Engineer: The target is a nuclear transport factor 2 family protein from an unclassified Arenibacter, possibly just one domain of it.

Target sequence: MKSRVDAFHMADTTLNSDGVVDLLWPEFIMLADGNYIAYDNVREGTKAFMASLESFDSEWKNVRIIPIGNNHAISSFIFTDSLVAKDGTISQSQGPNTFVWEKRDGIWKVIYGDVDHYPME

Starting nanobody: QVQLVESGGGSVQAGGSLRLSCAASGSISSFKVKAWFRQAPGKGREGVAVIGSEPYEADAVKGRFTISQDNAKNTLYLQMNSLKPEDTAMYYCAARKEWRWNNFFLVDGAYDYWGQGTQVTVSS

Co-folded model of the target and the binder:
Amino acid sequence: MKSRVDAFHMADTTLNSDGVVDLLWPEFIMLADGNYIAYDNVREGTKAFMASLESFDSEWKNVRIIPIGNNHAISSFIFTDSLVAKDGTISQSQGPNTFVWEKRDGIWKVIYGDVDHYPME
Amino acid sequence: QVQLVESGGGSVQAGGSLRLSCAASGSISSFKVKAWFRQAPGKGREGVAVIGSEPYEADAVKGRFTISQDNAKNTLYLQMNSLKPEDTAMYYCAARKEWRWNNFFLVDGAYDYWGQGTQVTVSS
């Protein structure tokens, strides 16, 4: 399970939108900054966002993985993101992230996410 | 303080073209993310195209619609070609001041500024 969390981090920081989407079950829903975002919107939104970026640096602190039976787990962490757009704009944020993971046929993917973005200052 | 006003909607036969415009009362370039949304009767509002530093058109319209902006004219555009009856909807211009996490680009709740919409009707 930790390797799947690390794979998500790698997909983000290498701007691998297909890699991010491959870590999600089709029922995935994210609550992000007060908005529910369904799987298809996450898929297309990730592609659109990463197409705009030159780089995506992210640090994850206090990573916790809590098993819930054999087929579910919760991961949580505090992120610090630094984004550089292709036009040179720099945007930074920090906040909590929680994922709910489900194992199906030996494969772990995310079914639910919760994230909030706050300013660095 | 910034107002967004759409124009260019209308009725057209299938296969036709329209260009939508979104005029901003302030500087359109001051927004980091701009988008077009549409809403058909009885359906939710869906993202159609977005421009951050690069344009992106949703899969449903890719190859037919093109988002662009003209900073000198302070205007966001949506060029719509090869229109189909299923493109019939109210079209909205939306904008956001700052970058945030990427899942927001095609989600209407992620935008702070909205126009009142322009109707596009495509007859078969």
């Amino acid at each position: 399970m930790k390797s799947r969390v690390d794979a998500f981090h790698m997909a983000d920081t290498t701007l691998n939108s297909d890699g991010v989407v491959d870590l999600l079950w089709p029922e995935f829903i994210m609550l992000a900054d007060g908005n529910y975002i369904a799987y298809d919107n996450v898929r297309e939104g990730t592609k659109a966002f990463m197409a705009s970026l030159e780089s995506f640096d992210s640090e994850w602190k206090n990573v916790r993985i809590i098993p819930i039976g054999n087929n579910h787990a919760i991961s949580s962490f505090i992120f610090t993101d630094s984004l550089v757009a292709k036009d040179g704009t720099i945007s930074q944020s920090q906040g909590p992230n929680t994922f709910v993971w489900e194992k199906r046929d030996g494969i772990w993917k995310v079914i639910y996410g919760d994230v909030d973005h706050y300013p660095m200052e | 303080q910034v107002q967004l006003v759409e124009s260019g909607g209308g009725s057209v036969q299938a296969g036709g073209s329209l260009r939508l415009s979104c005029a901003a009362s302030g500087s359109i370039s001051s927004f980091k993310v701009k988008a077009w949304f549409r809403q058909a009767p009885g359906k939710g509002r869906e993202g159609v195209a977005v421009i951050g530093s690069e344009p992106y058109e949703a899969d449903a319209v890719k190859g037919r619609f093109t988002i662009s902006q003209d900073n000198a004219k302070n205007t966001l555009y949506l060029q719509m070609n090869s229109l189909k009856p299923e493109d019939t909807a109210m079209y909205y211009c939306a904008a956001r001041k700052e970058w945030r996490w990427n899942n927001f680009f095609l989600v209407d709740g992620a935008y702070d500024y909205w126009g009142q919409g322009t109707q596009v009707t495509v007859s078969s």

Where is the site?

Analyst: It spans a helical stretch of the target around E44, F49 and S52, strand residues such as I37, L83 and H117, and the loop holding K86 and D87. The nanobody meets it mainly through CDR2 and CDR3. Numbering is sequential along each chain, without an antibody scheme. All structures and outcomes here are computed, not measured.

Engineer: Every edit is to the nanobody, starting from the working design, the best so far. Does S53E in CDR2 with N102D in CDR3 make a stronger binder?

Analyst: No, a weaker one is predicted. S53 hydrogen-bonds with target S52, whereas glutamate loses those bonds and puts its charge near target D87. Position 102 loses its packing on target F49, and the pose shifts. Either edit could be responsible.

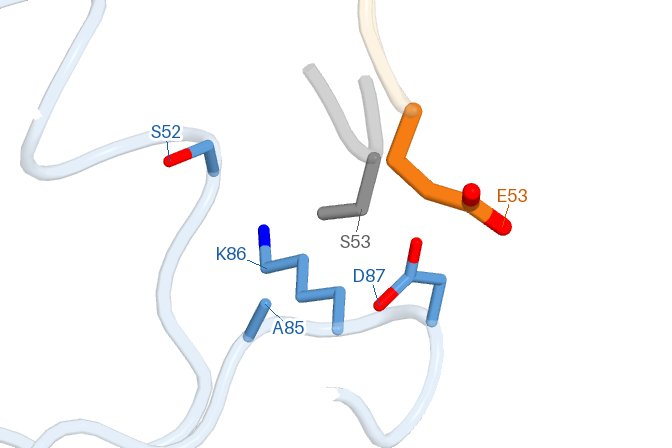
S53E near target S52, K86 and D87, with the old side chain gray, the new one orange and target residues blue. Here and below, any dashes link polar atoms that lie close in one sampled model; a bond that most other predictions lack is treated as absent in the text.

Engineer: Would Y56W with D59L, both in CDR2, leave binding unaffected?

Analyst: No, predicted binding drops. Tryptophan keeps the packing on target K47 and A48 and adds A51, but loses tyrosine's hydrogen bond to target E44. Leucine gives up a salt bridge to target R43 and a backbone bond to E44. The lost polar contacts probably outweigh the extra packing.

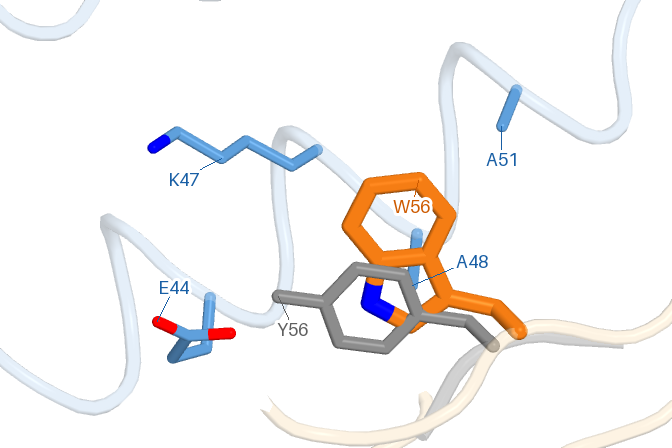
Y56W beside target E44, K47, A48 and A51.

Engineer: I need something at least as good as the working design. Does D59N clear that bar?

Analyst: Yes, it is predicted to match it. Asparagine loses the salt bridge to target R43, but hydrogen-bonds to target E44 without aspartate's repulsion. The effects may cancel. Ties aren't carried forward, so D59 stays.

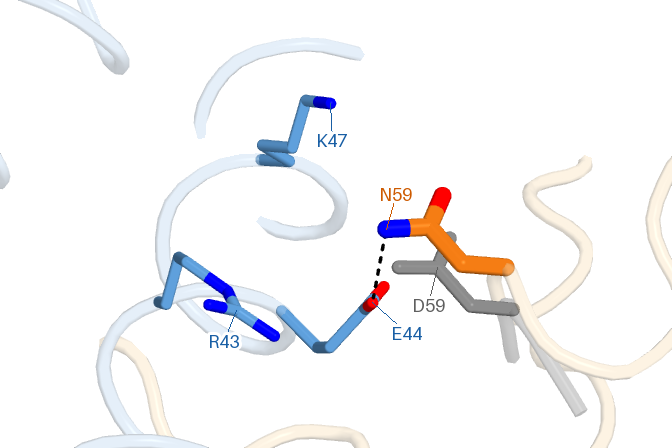
D59N with target R43, E44 and K47.

Engineer: Is S53R a stronger binder?

Analyst: No, it is predicted to be far weaker. No reliable pose emerges, so I can only infer that arginine is too long for serine's spot by target S52 and D87.

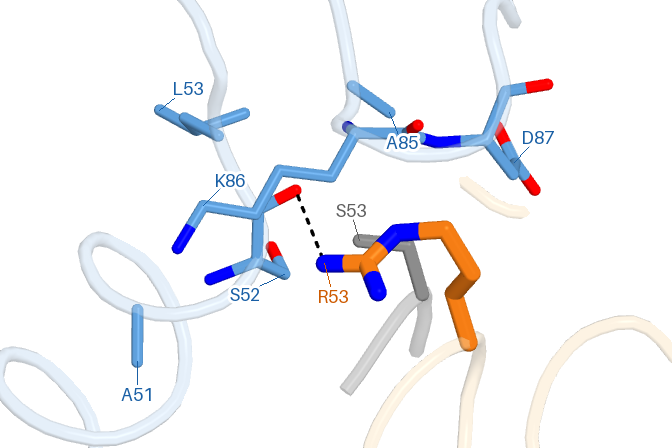
S53R among target S52, L53, K86 and D87.

Engineer: Is binding indifferent to E54I in CDR2 plus F105T in CDR3?

Analyst: No, modelled binding falls. Isoleucine keeps glutamate's packing on target A51, S52 and K86, but threonine loses the ring's contact with target F49 and only grazes A48. Y56 also loses its bond to target E44. The missing ring is a plausible cause, though not an isolated one.

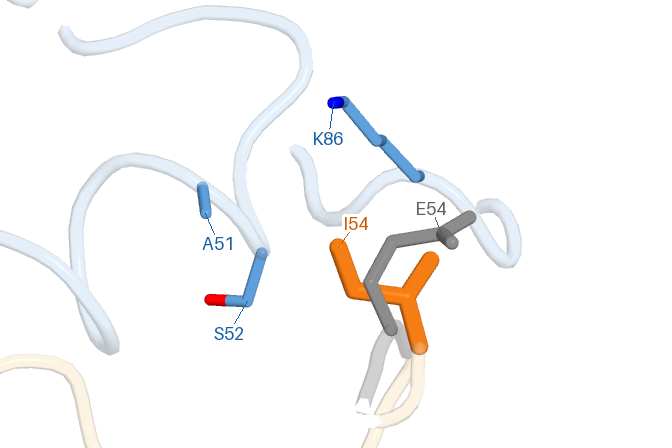
E54I against target A51, S52 and K86.

Engineer: Does W101E with N103L, in CDR3, meet the bar?

Analyst: Yes, the prediction is a tie. Tryptophan packs on target A32, V115 and H117. Glutamate keeps H117, adds target F49 and L83 and hydrogen-bonds to S93, though it sits near the acidic D81. Position 103 loses its packing on target V42. Gains and losses seem to balance.

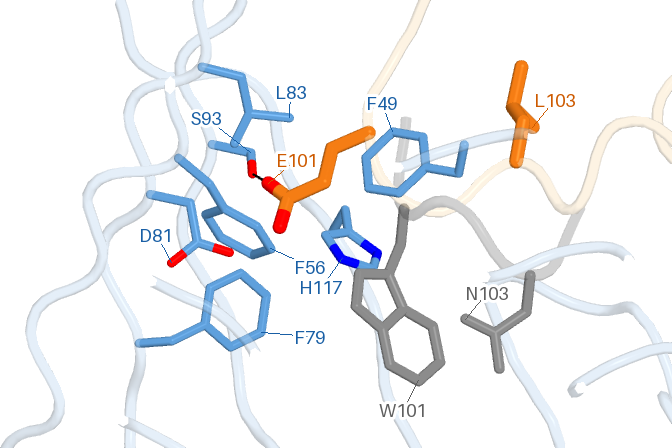
W101E and N103L with target F49, D81, L83, S93 and H117.

Engineer: Does G109L, also in CDR3, strengthen binding?

Analyst: No, it is predicted to bind about as well. Leucine packs on target N35, which glycine only brushes, but a greasy side chain against a polar amide probably earns little.

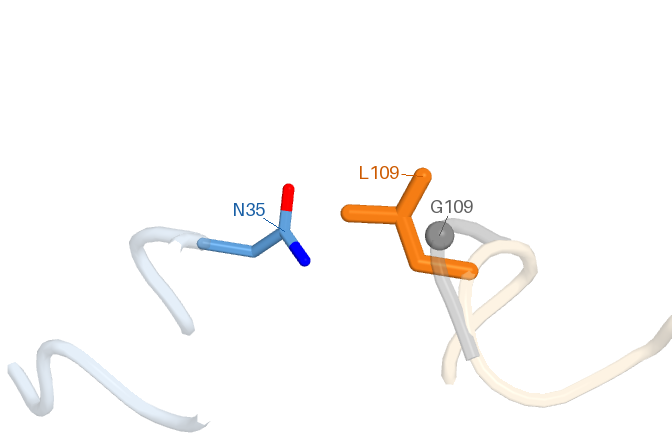
G109L next to target N35.

Engineer: Would S53K leave binding as it is?

Analyst: No, predicted binding drops sharply, with no dependable pose. Lysine might seem a partner for target D87, but as with arginine, a long side chain apparently cannot replace serine here.

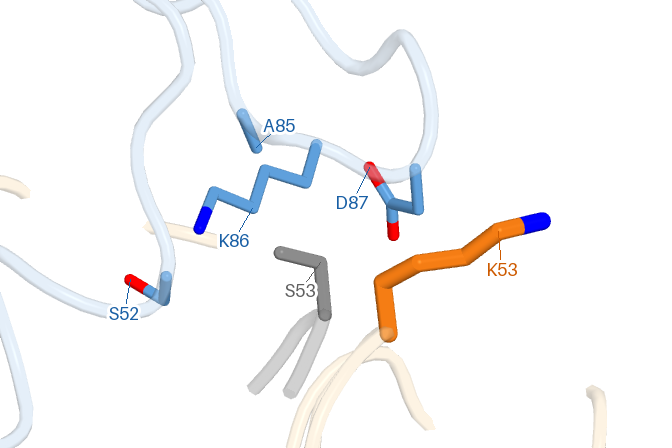
S53K near target S52, A85, K86 and D87.

Engineer: Is E57Y in CDR2 with W101P at least as good as the working design?

Analyst: No, it falls far short in the prediction, and no credible pose forms. E57 hardly meets target E44, while W101 packs on target A32, V115 and H117. Proline could distort CDR3, but the tyrosine can't be ruled out.

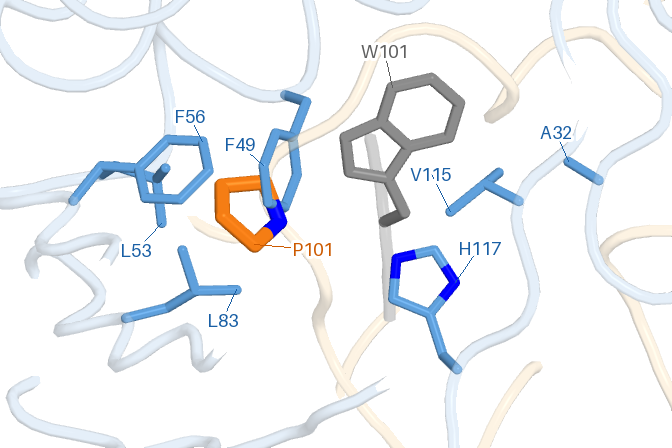
W101P laid onto the earlier design's pose, near target A32, F49, V115 and H117.

Engineer: Is A58S, in CDR2, a stronger binder?

Analyst: No, predicted binding is about the same. Both small side chains only skim target E44, and the hydroxyl finds no partner on the target.

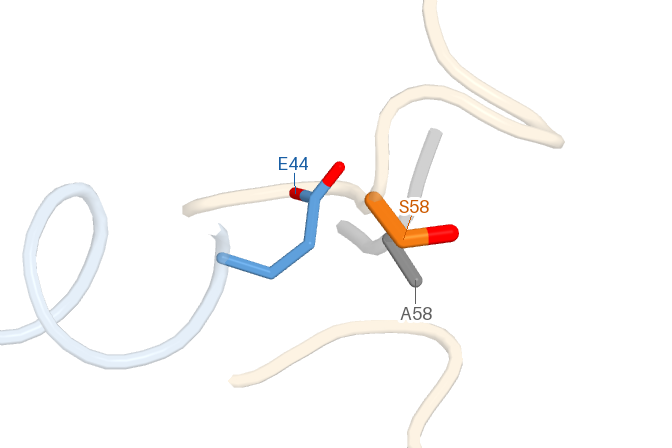
A58S beside target E44.

Engineer: Would A58L leave binding unaffected?

Analyst: No, predicted binding rises. Leucine packs on target E44, probably along the side chain's carbon stem, which alanine and serine scarcely reach. E54 also gains a backbone hydrogen bond to target S52, and L106 gains packing on target G45. A58L joins the working design.

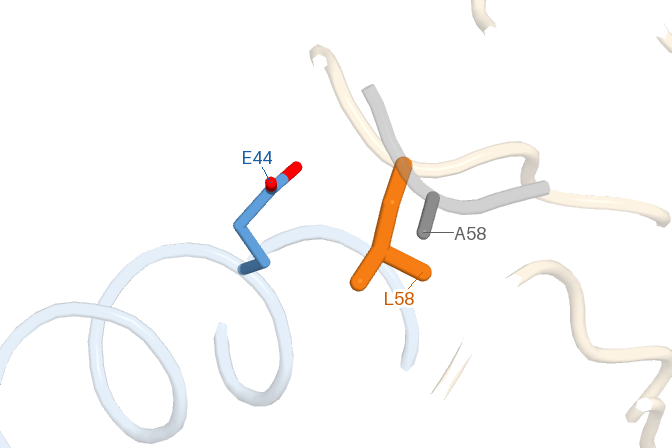
A58L beside target E44.

Engineer: Does S53Y on that new design clear the bar?

Analyst: No, it is predicted to fall short. The ring still packs on target K86 and D87, but the hydrogen bonds to target S52 go, including the one from neighboring E54. Bulk again seems unwelcome.

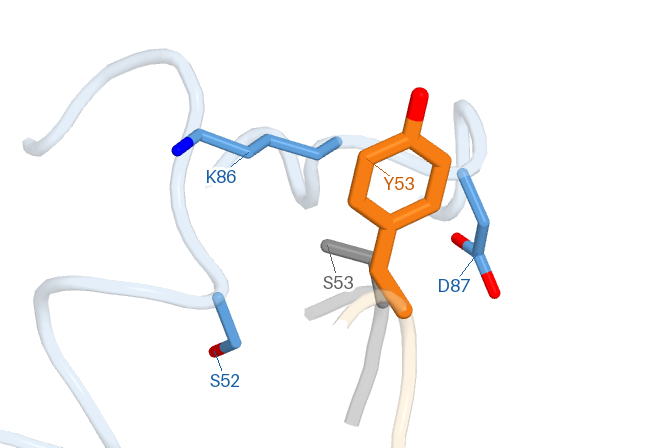
S53Y with target S52, K86 and D87.

Engineer: Does L106R, in CDR3, bind more strongly?

Analyst: No, far more weakly in the model. Leucine lies on target E44 and G45. Instead of pairing with E44, arginine reaches target N35, I37 and the backbone of A32, while CDR2 loses backbone bonds to target S52. The new contacts seem a poor trade for the fit on the helix.

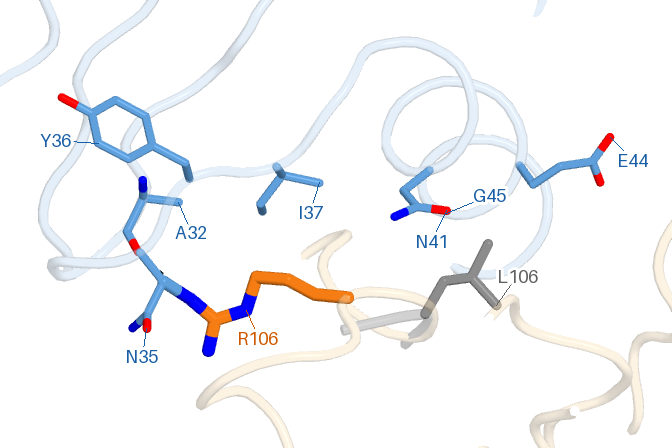
L106R among target A32, N35, I37, E44 and G45.

Engineer: Would binding be unchanged by Y56N?

Analyst: No, it is expected to drop. Tyrosine bonds to target E44 and packs on K47 and A48, while asparagine holds no lasting contact, probably for lack of reach. The pose shifts and S53 loses its bonds to target S52.

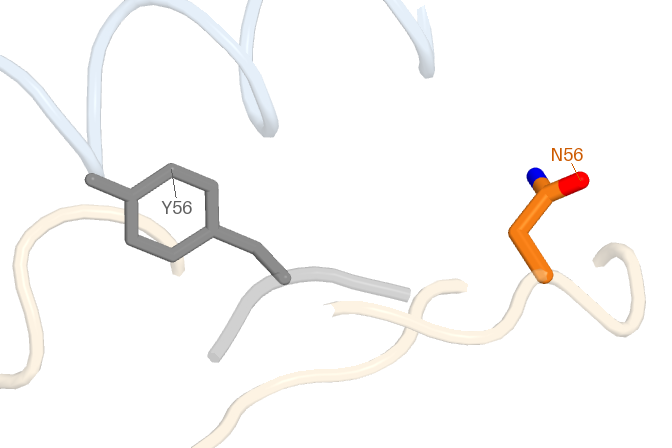
Y56N, with the old binder laid onto the new pose.

Engineer: Does Y56T with N102S hold up against the working design?

Analyst: No, it is predicted to fall far short. Threonine keeps only target A48, while serine packs on target F49, which N102 now just grazes. New salt bridges to target K47 and K86 appear, but backbone bonds to S52 vanish. That fits a need for tyrosine at 56, though N102S may contribute.

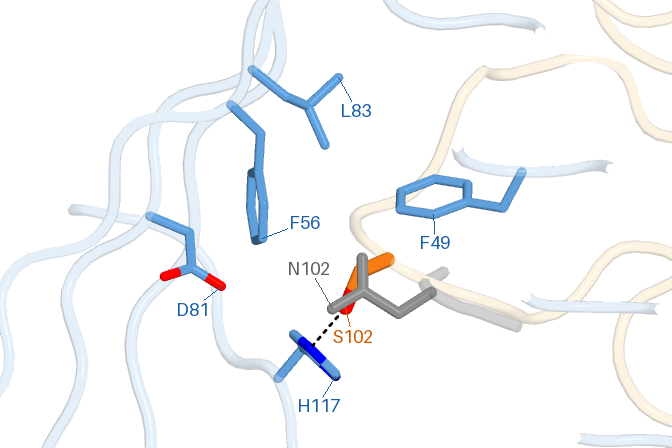
N102S near target F49, L83 and H117.

Engineer: Is S53D a stronger binder?

Analyst: No, it is predicted to bind about as well. Aspartate packs on target K86 and loses the bonds to S52, but the pose shifts and CDR3 gains packing. So those bonds aren't indispensable, and shortness may be what counts at 53.

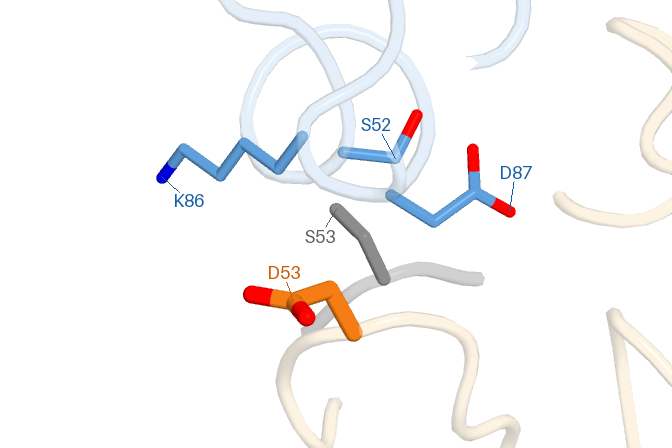
S53D near target S52, K86 and D87.

Engineer: Would W99S, in CDR3, leave binding untouched?

Analyst: No, computed binding drops. Tryptophan spans target F49, S52, A85 and T89, bridging helix and strands. Serine keeps no stable contact and the pose moves, which suggests the large ring is an anchor.

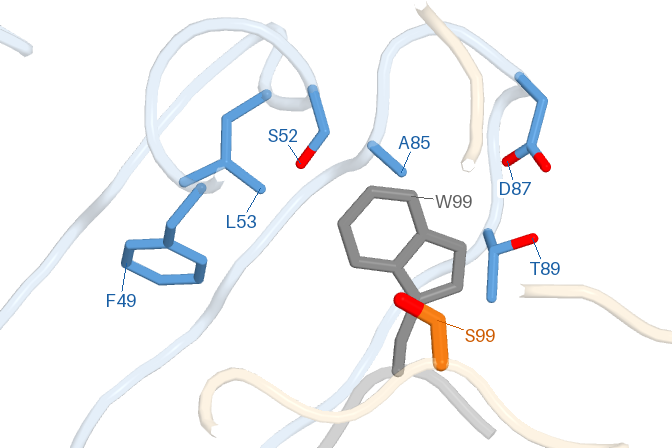
W99S with target F49, S52, A85 and T89.

Engineer: Does W101H with F105Y clear the bar?

Analyst: Yes, and it is predicted to surpass it. W101 now packs only on target H117, and the smaller histidine adds target L83. Tyrosine keeps a ring on target F49 but gives up A48. W99 gains packing on target S91, while K32 in CDR1 loses its bond to target T89. A closer fit on the strands may explain the gain, but neither edit can be credited alone. Both are kept.

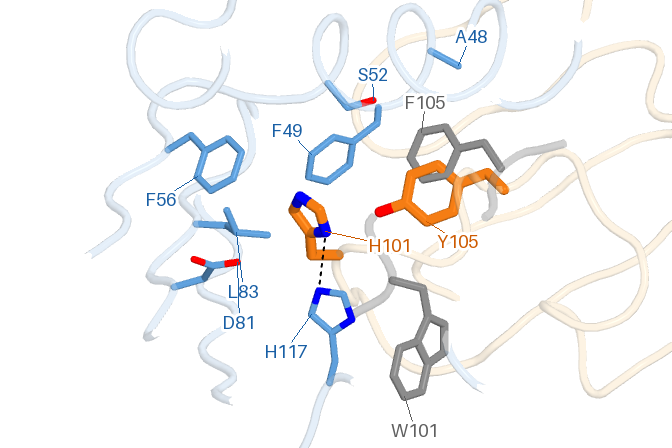
W101H and F105Y with target A48, F49, L83 and H117.

Engineer: Which design is best overall?

Analyst: The one carrying A58L, W101H and F105Y. It is predicted to bind far better than the start, with moderate confidence in the interface.

Final sequence: QVQLVESGGGSVQAGGSLRLSCAASGSISSFKVKAWFRQAPGKGREGVAVIGSEPYELDAVKGRFTISQDNAKNTLYLQMNSLKPEDTAMYYCAARKEWRHNNFYLVDGAYDYWGQGTQVTVSS

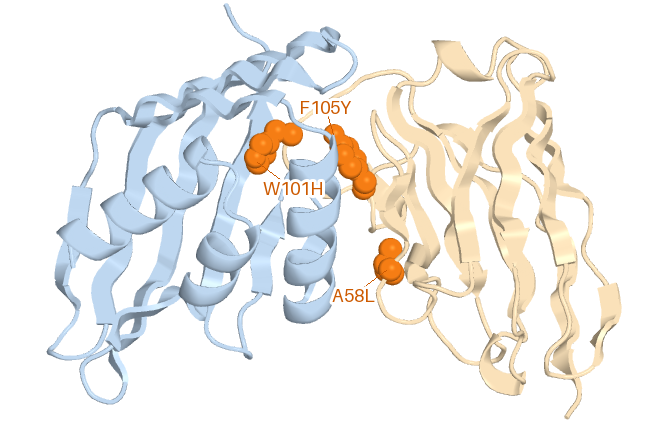
The final complex, with the target pale blue, the nanobody pale orange and the changed side chains as orange spheres.

Engineer: So what does this target want from a binder?

Analyst: In CDR2, the predictions favor a short residue at 53 beside target S52, tyrosine at 56 to both pack on the helix and bond to target E44, leucine at 58 against E44, and aspartate or asparagine at 59. In CDR3, they favor tryptophan at 99 and leucine at 106, plus histidine at 101 on target L83 and H117, paired with tyrosine at 105 on target F49.

They argue against long or bulky residues at 53, small ones at 56 or 99, and arginine at 106. Proline at 101 and threonine at 105 are suspect too, though each appears only alongside another edit.